Shaping a minibinder for a nuclear transport factor 2 family protein

The starting design is a 64-residue minibinder that lays two helices and their connecting loop against its target, a nuclear transport factor 2 family protein from Mycobacteriales. All structures and mutation effects here are computed predictions, not measurements.

Target sequence: MSDSRDTPRQAIARAYIDSLLSHDSSAVKFASGARRVENGVTTGFSGPRLSKALNNAFYYRTILAIRNVEFSESGDTVHARFLIDAGVRGKRLVTVGVEENFLIPDGTIHFIRATLRLRSGRTRR

Starting design: MSPEQKKIEREALPRVEDALDFARADGEITKDEKLAVGEFLLFVVRFLPKAAKKVKDFMKEVMQ

The binder's first helix places I8, R15 and V16 along target residues R117 to R119. Its second helix rests V37, F40, L41 and V44 on a hydrophobic sheet surface that includes target L93, V94, V96 and L118, and also meets the target helix bearing F58 and Y59. Binder D26 and E28 form salt bridges with target K91, as does binder E33 with target R89. This design is the current lead as the trials begin, and mutations always refer to the binder.

1. Is the variant with A12->T and I29->Y a stronger binder? Prediction: no, it binds about as well. In the loop, tyrosine keeps isoleucine's contact with target L93 and trades target V88 for K91, while binder D26 loses its salt bridge. Position 12, on the first helix, contributes little either way. Neither mutation is kept.

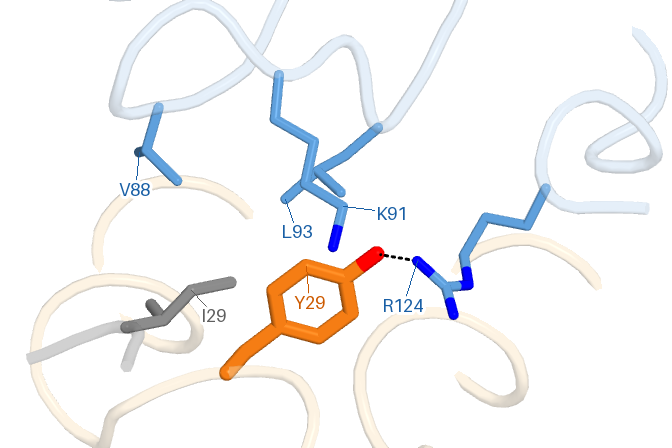
I29->Y near target V88, K91 and L93, with the old side chain gray, the new one orange and target residues blue. Only one of the repeated predictions is pictured each time, with dashes for its possible hydrogen bonds; a bond that most other predictions lack is treated as absent in the text.

2. Would A36->H with L41->W disrupt binding to the target? Prediction: yes, binding is disrupted, and both are dropped. On the second helix, A36 meets target F58, and L41 meets target V94 and L118. Larger rings may crowd these spots, but the variant cannot be placed reliably, so its contacts are unknown.

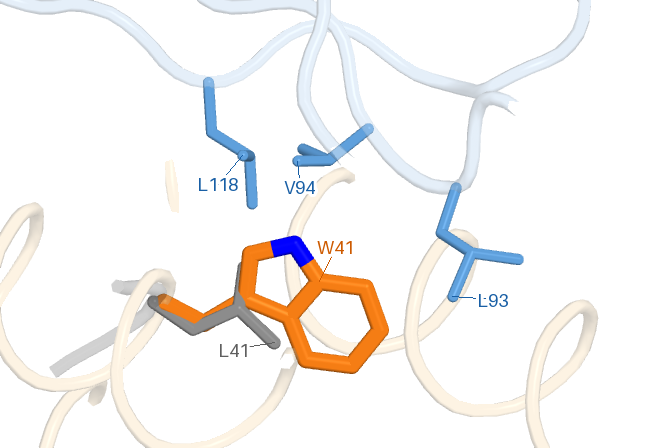
L41->W beside target L93, V94 and L118.

3. How would V16->K with F43->W change the binder's engagement with the target? Prediction: engagement weakens, so the current lead stays. Originally, V16 touches target L118 and F43 touches target Y59. A charge beside leucine or an oversized ring could be responsible, though no dependable bound structure emerges to tell them apart.

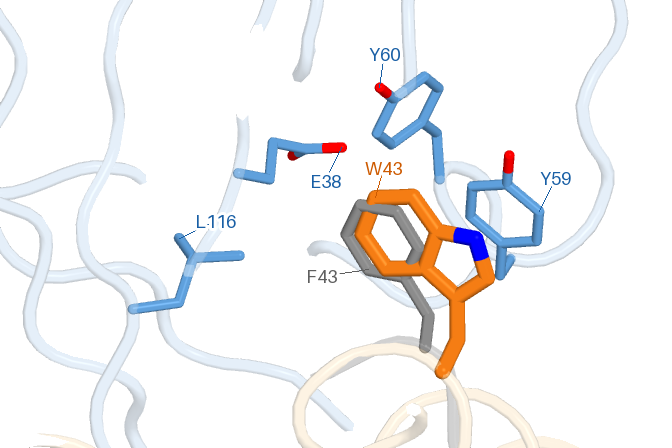
F43->W beside target E38, Y59 and L116.

4. True or false: the variant with R15->N and V44->W binds less tightly than the current lead. Prediction: false; binding is roughly equal. Asparagine preserves arginine's hydrogen bond to the backbone of target L118. Tryptophan stays on target V96 and exchanges target L118 for L116, while binder F40 gives up some packing. The pair is set aside.

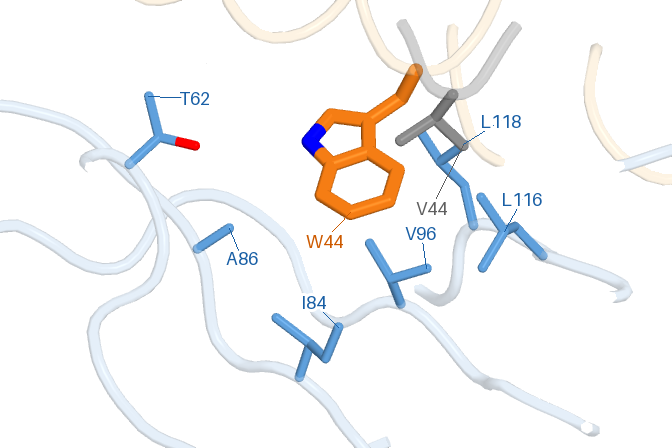
V44->W among target V96, L116 and L118.

5. Is the variant with E28->N and F40->M a stronger binder? Prediction: no, it binds about as well, and is not kept. Asparagine leaves the salt bridge with target K91 to lie against target R89. Methionine retains only target A86 and V94 from phenylalanine's broad footprint. New contacts elsewhere, including binder F22 against target K91, may compensate.

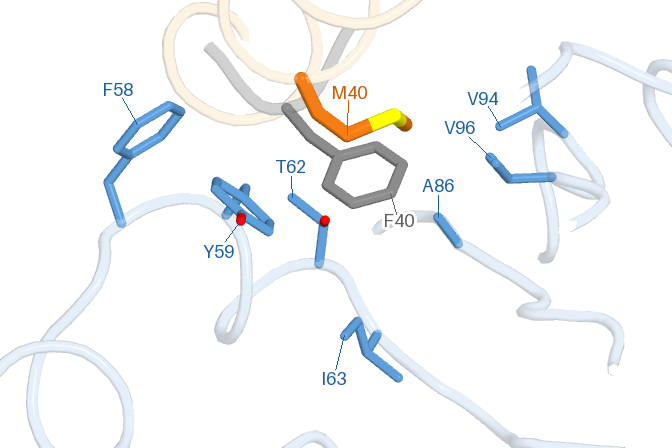
F40->M among target Y59, T62, A86, V94 and V96.

6. Would I8->R with E33->Q disrupt binding? Prediction: no, binding looks undisturbed. Arginine, like isoleucine, lies against target R117, despite the matching charge. Glutamine loses the salt bridge to target R89 but still touches target V88 and R89, suggesting that this charge pair is dispensable here. The current lead is unchanged.

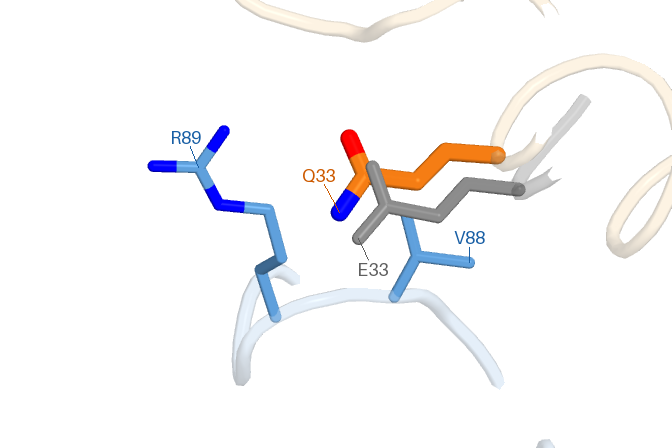
E33->Q beside target V88 and R89.

7. How would A36->N with F43->Y change engagement? Prediction: it stays about the same, and neither mutation is carried forward. Asparagine maintains alanine's contact with target F58. Tyrosine remains on target Y59 and adds a hydrogen bond to target E38, which may only repay the cost of removing water from these polar groups.

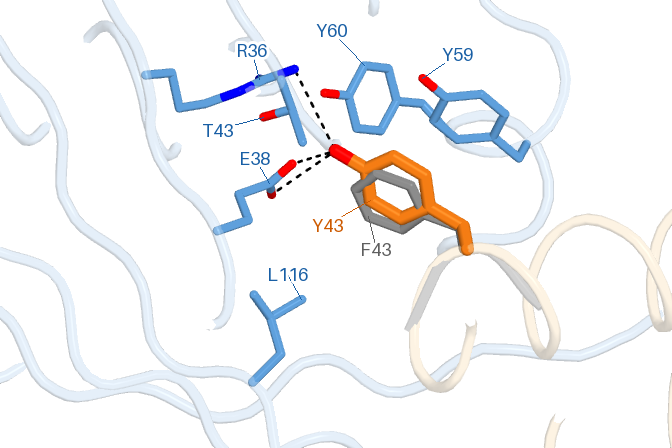
F43->Y near target R36, E38 and Y59.

8. True or false: the variant with D26->S, E28->H and I29->A binds less tightly than the current lead. Prediction: true, and it is discarded. The loop loses both acidic partners of target K91 and the side chain covering target V88 and L93. How this variant sits is uncertain, but losing all these together plausibly costs more than losing a single salt bridge.

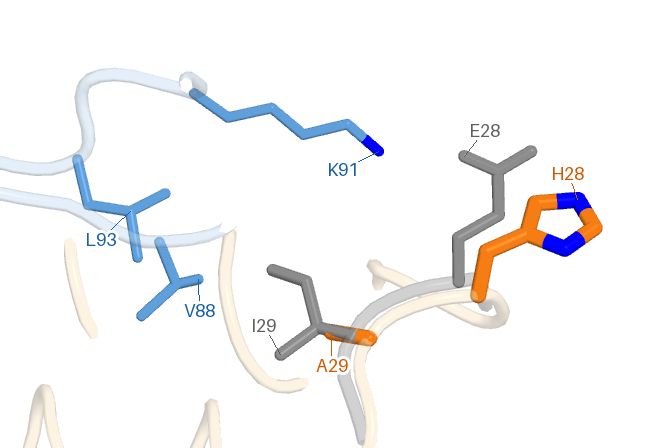
E28->H and I29->A, overlaid on the earlier design's pose, near target V88, K91 and L93.

9. Is the variant with I29->L, E39->F and R46->Q a stronger binder? Prediction: no, it binds about as well. Leucine holds target V88 but releases target L93, and phenylalanine meets target F58 as glutamate does. Position 46, just beyond the second helix, only grazes the target in either form. None is retained.

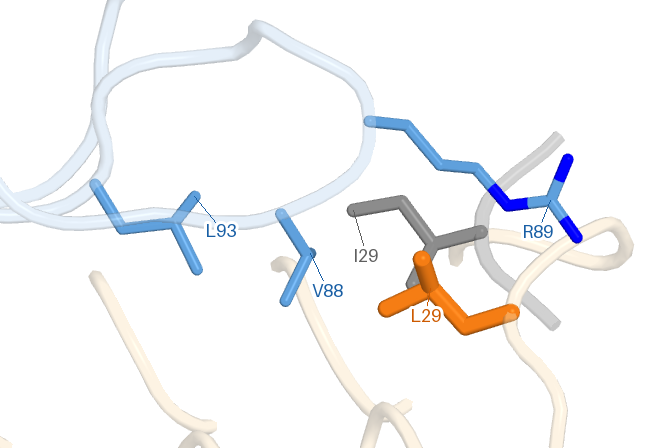
I29->L beside target V88, R89 and L93.

10. Would R15->L with F47->N disrupt binding? Prediction: no, binding is greatly enhanced, and this variant becomes the current lead. Leucine gives up arginine's backbone hydrogen bond and nestles against target L118 and S120. Asparagine abandons phenylalanine's contact with target V41 and only brushes target N39. Elsewhere, binder D18 gains a salt bridge to target R122. A compact hydrophobic side chain may suit target L118, but neither mutation is tested alone.

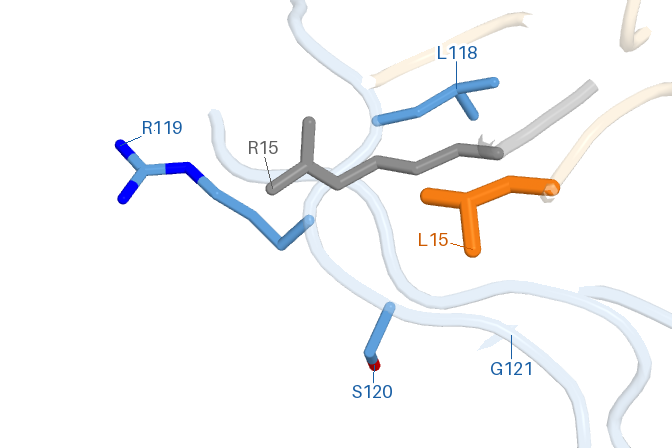
R15->L beside target L118, R119 and S120.

11. How would E33->G, F43->Y and V44->Y change engagement? Prediction: it weakens sharply, so all are dropped. Glycine loses glutamate's hold on target R89 and may loosen the second helix. Y43 withdraws from phenylalanine's partners, target E38, Y59 and L116. Y44 keeps target L116 and L118 but loses valine's contact with target V96 and its backbone hydrogen bond to target N39.

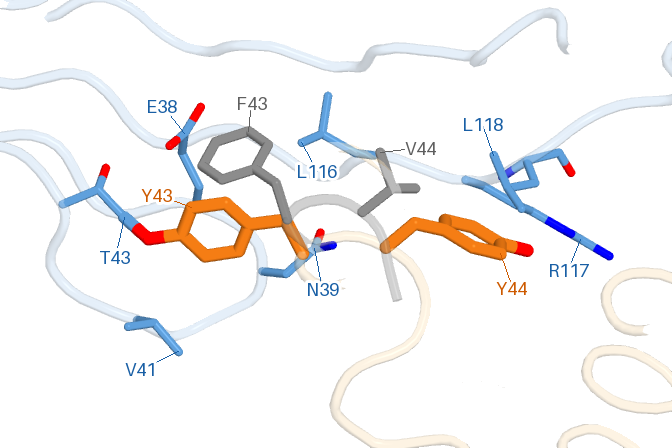
V44->Y and F43->Y near target E38, N39, L116 and L118.

12. True or false: the variant with L15->Y and E39->V binds less tightly than the current lead. Prediction: true, far less tightly, and it is rejected. Tyrosine still meets target L118 and S120, and valine still meets target F58 and Y59, so their own contacts explain little. Losses elsewhere, including the bridge from binder D18 to target R122, suggest a shifted fit.

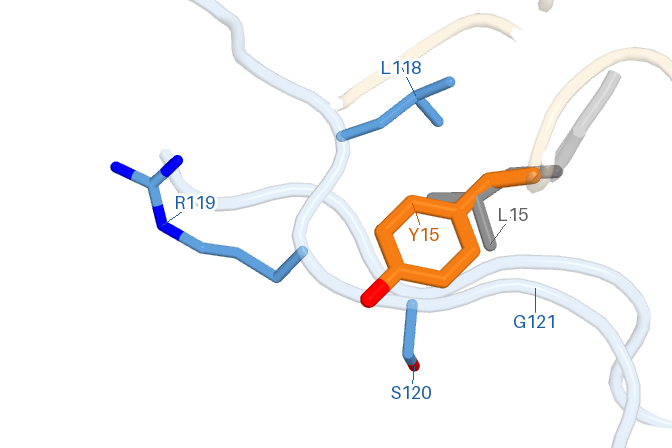
L15->Y beside target L118, R119 and S120.

13. Is the variant with F22->E, V37->M and F43->R a stronger binder? Prediction: yes, stronger, and it becomes the current lead. Where valine touches only target L93, the longer methionine also reaches target T62, A86 and G87. Arginine adds what phenylalanine cannot, a salt bridge to target E38 and a hydrogen bond to target Y59, despite nearby target R36. On the first helix, E22 keeps target L93 but loses target K91 and R122. Fuller packing and charge pairing may both help.

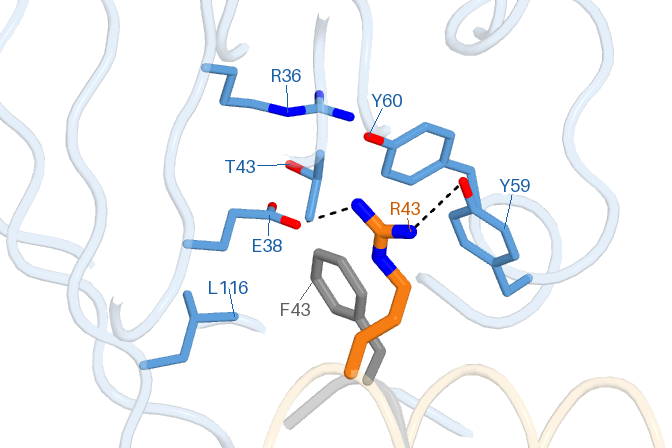
F43->R among target R36, E38, T43 and Y59.

14. Would V16->I, A19->Y and V44->F disrupt binding? Prediction: yes, severely, and none is kept. On the first helix, isoleucine gains firmer contact with target L118, and tyrosine extends from target L93 to V94. However, binder positions 44 and 45 both lose target L118. The added bulk may make new contacts at the expense of overall fit.

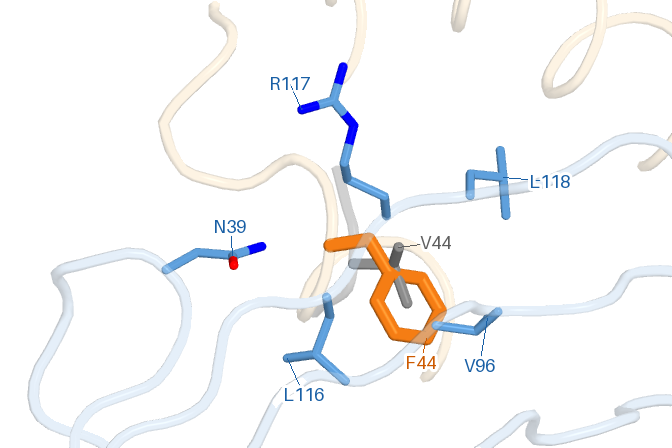
V44->F near target N39, V96, L116 and L118.

15. How would E11->K, A12->Y and L15->F change engagement? Prediction: it weakens greatly, and the current lead stays. Lysine removes glutamate's salt bridge to target R117. Tyrosine, unlike alanine, hydrogen bonds to the backbone of target L118, while phenylalanine trades target R119 for G121. Charge reversal or crowding along the first helix could outweigh the new bond.

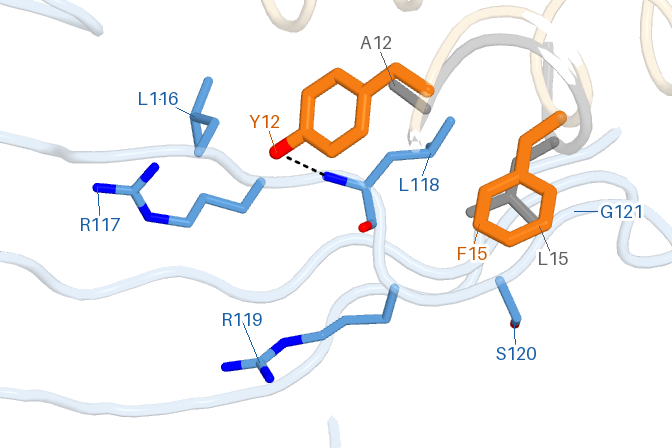
L15->F and A12->Y along target R117 to G121.

16. True or false: the variant with E33->Y and F40->H binds less tightly than the current lead. Prediction: true, by a wide margin, so it is discarded. Tyrosine gains target F58 but forfeits the salt bridge to target R89. Histidine hydrogen bonds to target T62 but loses phenylalanine's packing against target Y59, I63, A86, V94 and V96. A polar ring probably suits this hydrophobic patch poorly, although both mutations may contribute.

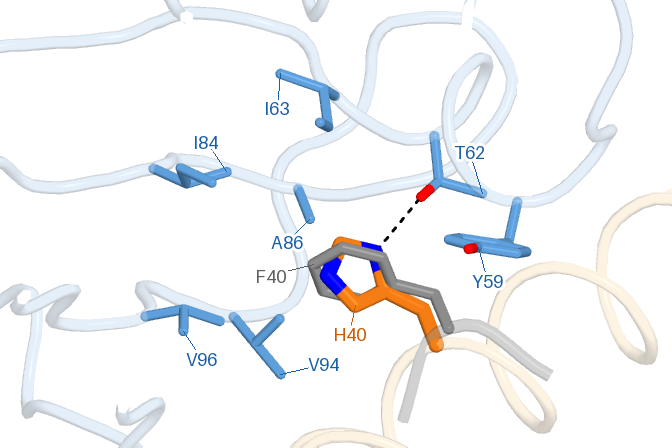
F40->H among target Y59, T62, I63, A86, V94 and V96.

The best design overall comes from trial 13. It carries R15->L, F22->E, V37->M, F43->R and F47->N, and is predicted to bind far better than the start, with a confidently modelled interface.

Final design: MSPEQKKIEREALPLVEDALDEARADGEITKDEKLAMGEFLLRVVRNLPKAAKKVKDFMKEVMQ

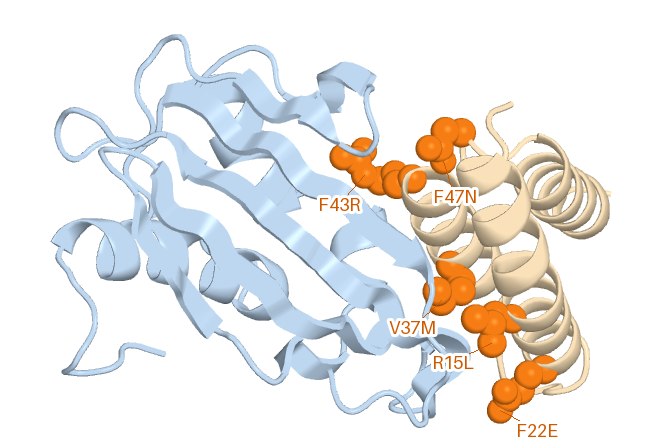
The final complex, with the target pale blue, the binder pale orange and side chains that differ from the start shown as orange spheres.

What does this target want from a binder? Since mutations come in groups, each preference is an inference. The predictions favor a hydrophobic center: binder L15 against target L118, M37 reaching toward target A86, F40 spanning the target's helix and sheet, and L41 and V44 covering target V94 and V96. Around it they favor complementary charges, with binder R43, E11, D26 and E33 facing target E38, R117, K91 and R89, respectively, although the last two bridges can each be lost from the starting design at little predicted cost. A sizeable side chain suits binder position 29, and position 47 needs no aromatic ring.

The predictions disfavor a polar ring at binder position 40, where methionine is tolerated, as well as lysine at 11 or 16 and stripping the loop of its acids and packing together. Extra bulk also calls for caution. Aromatic rings at binder positions 12, 15, 19 and 41 appear only in variants predicted to be weaker. At position 44, tryptophan is tolerated in the starting design, but rings accompany large predicted losses in the later leads.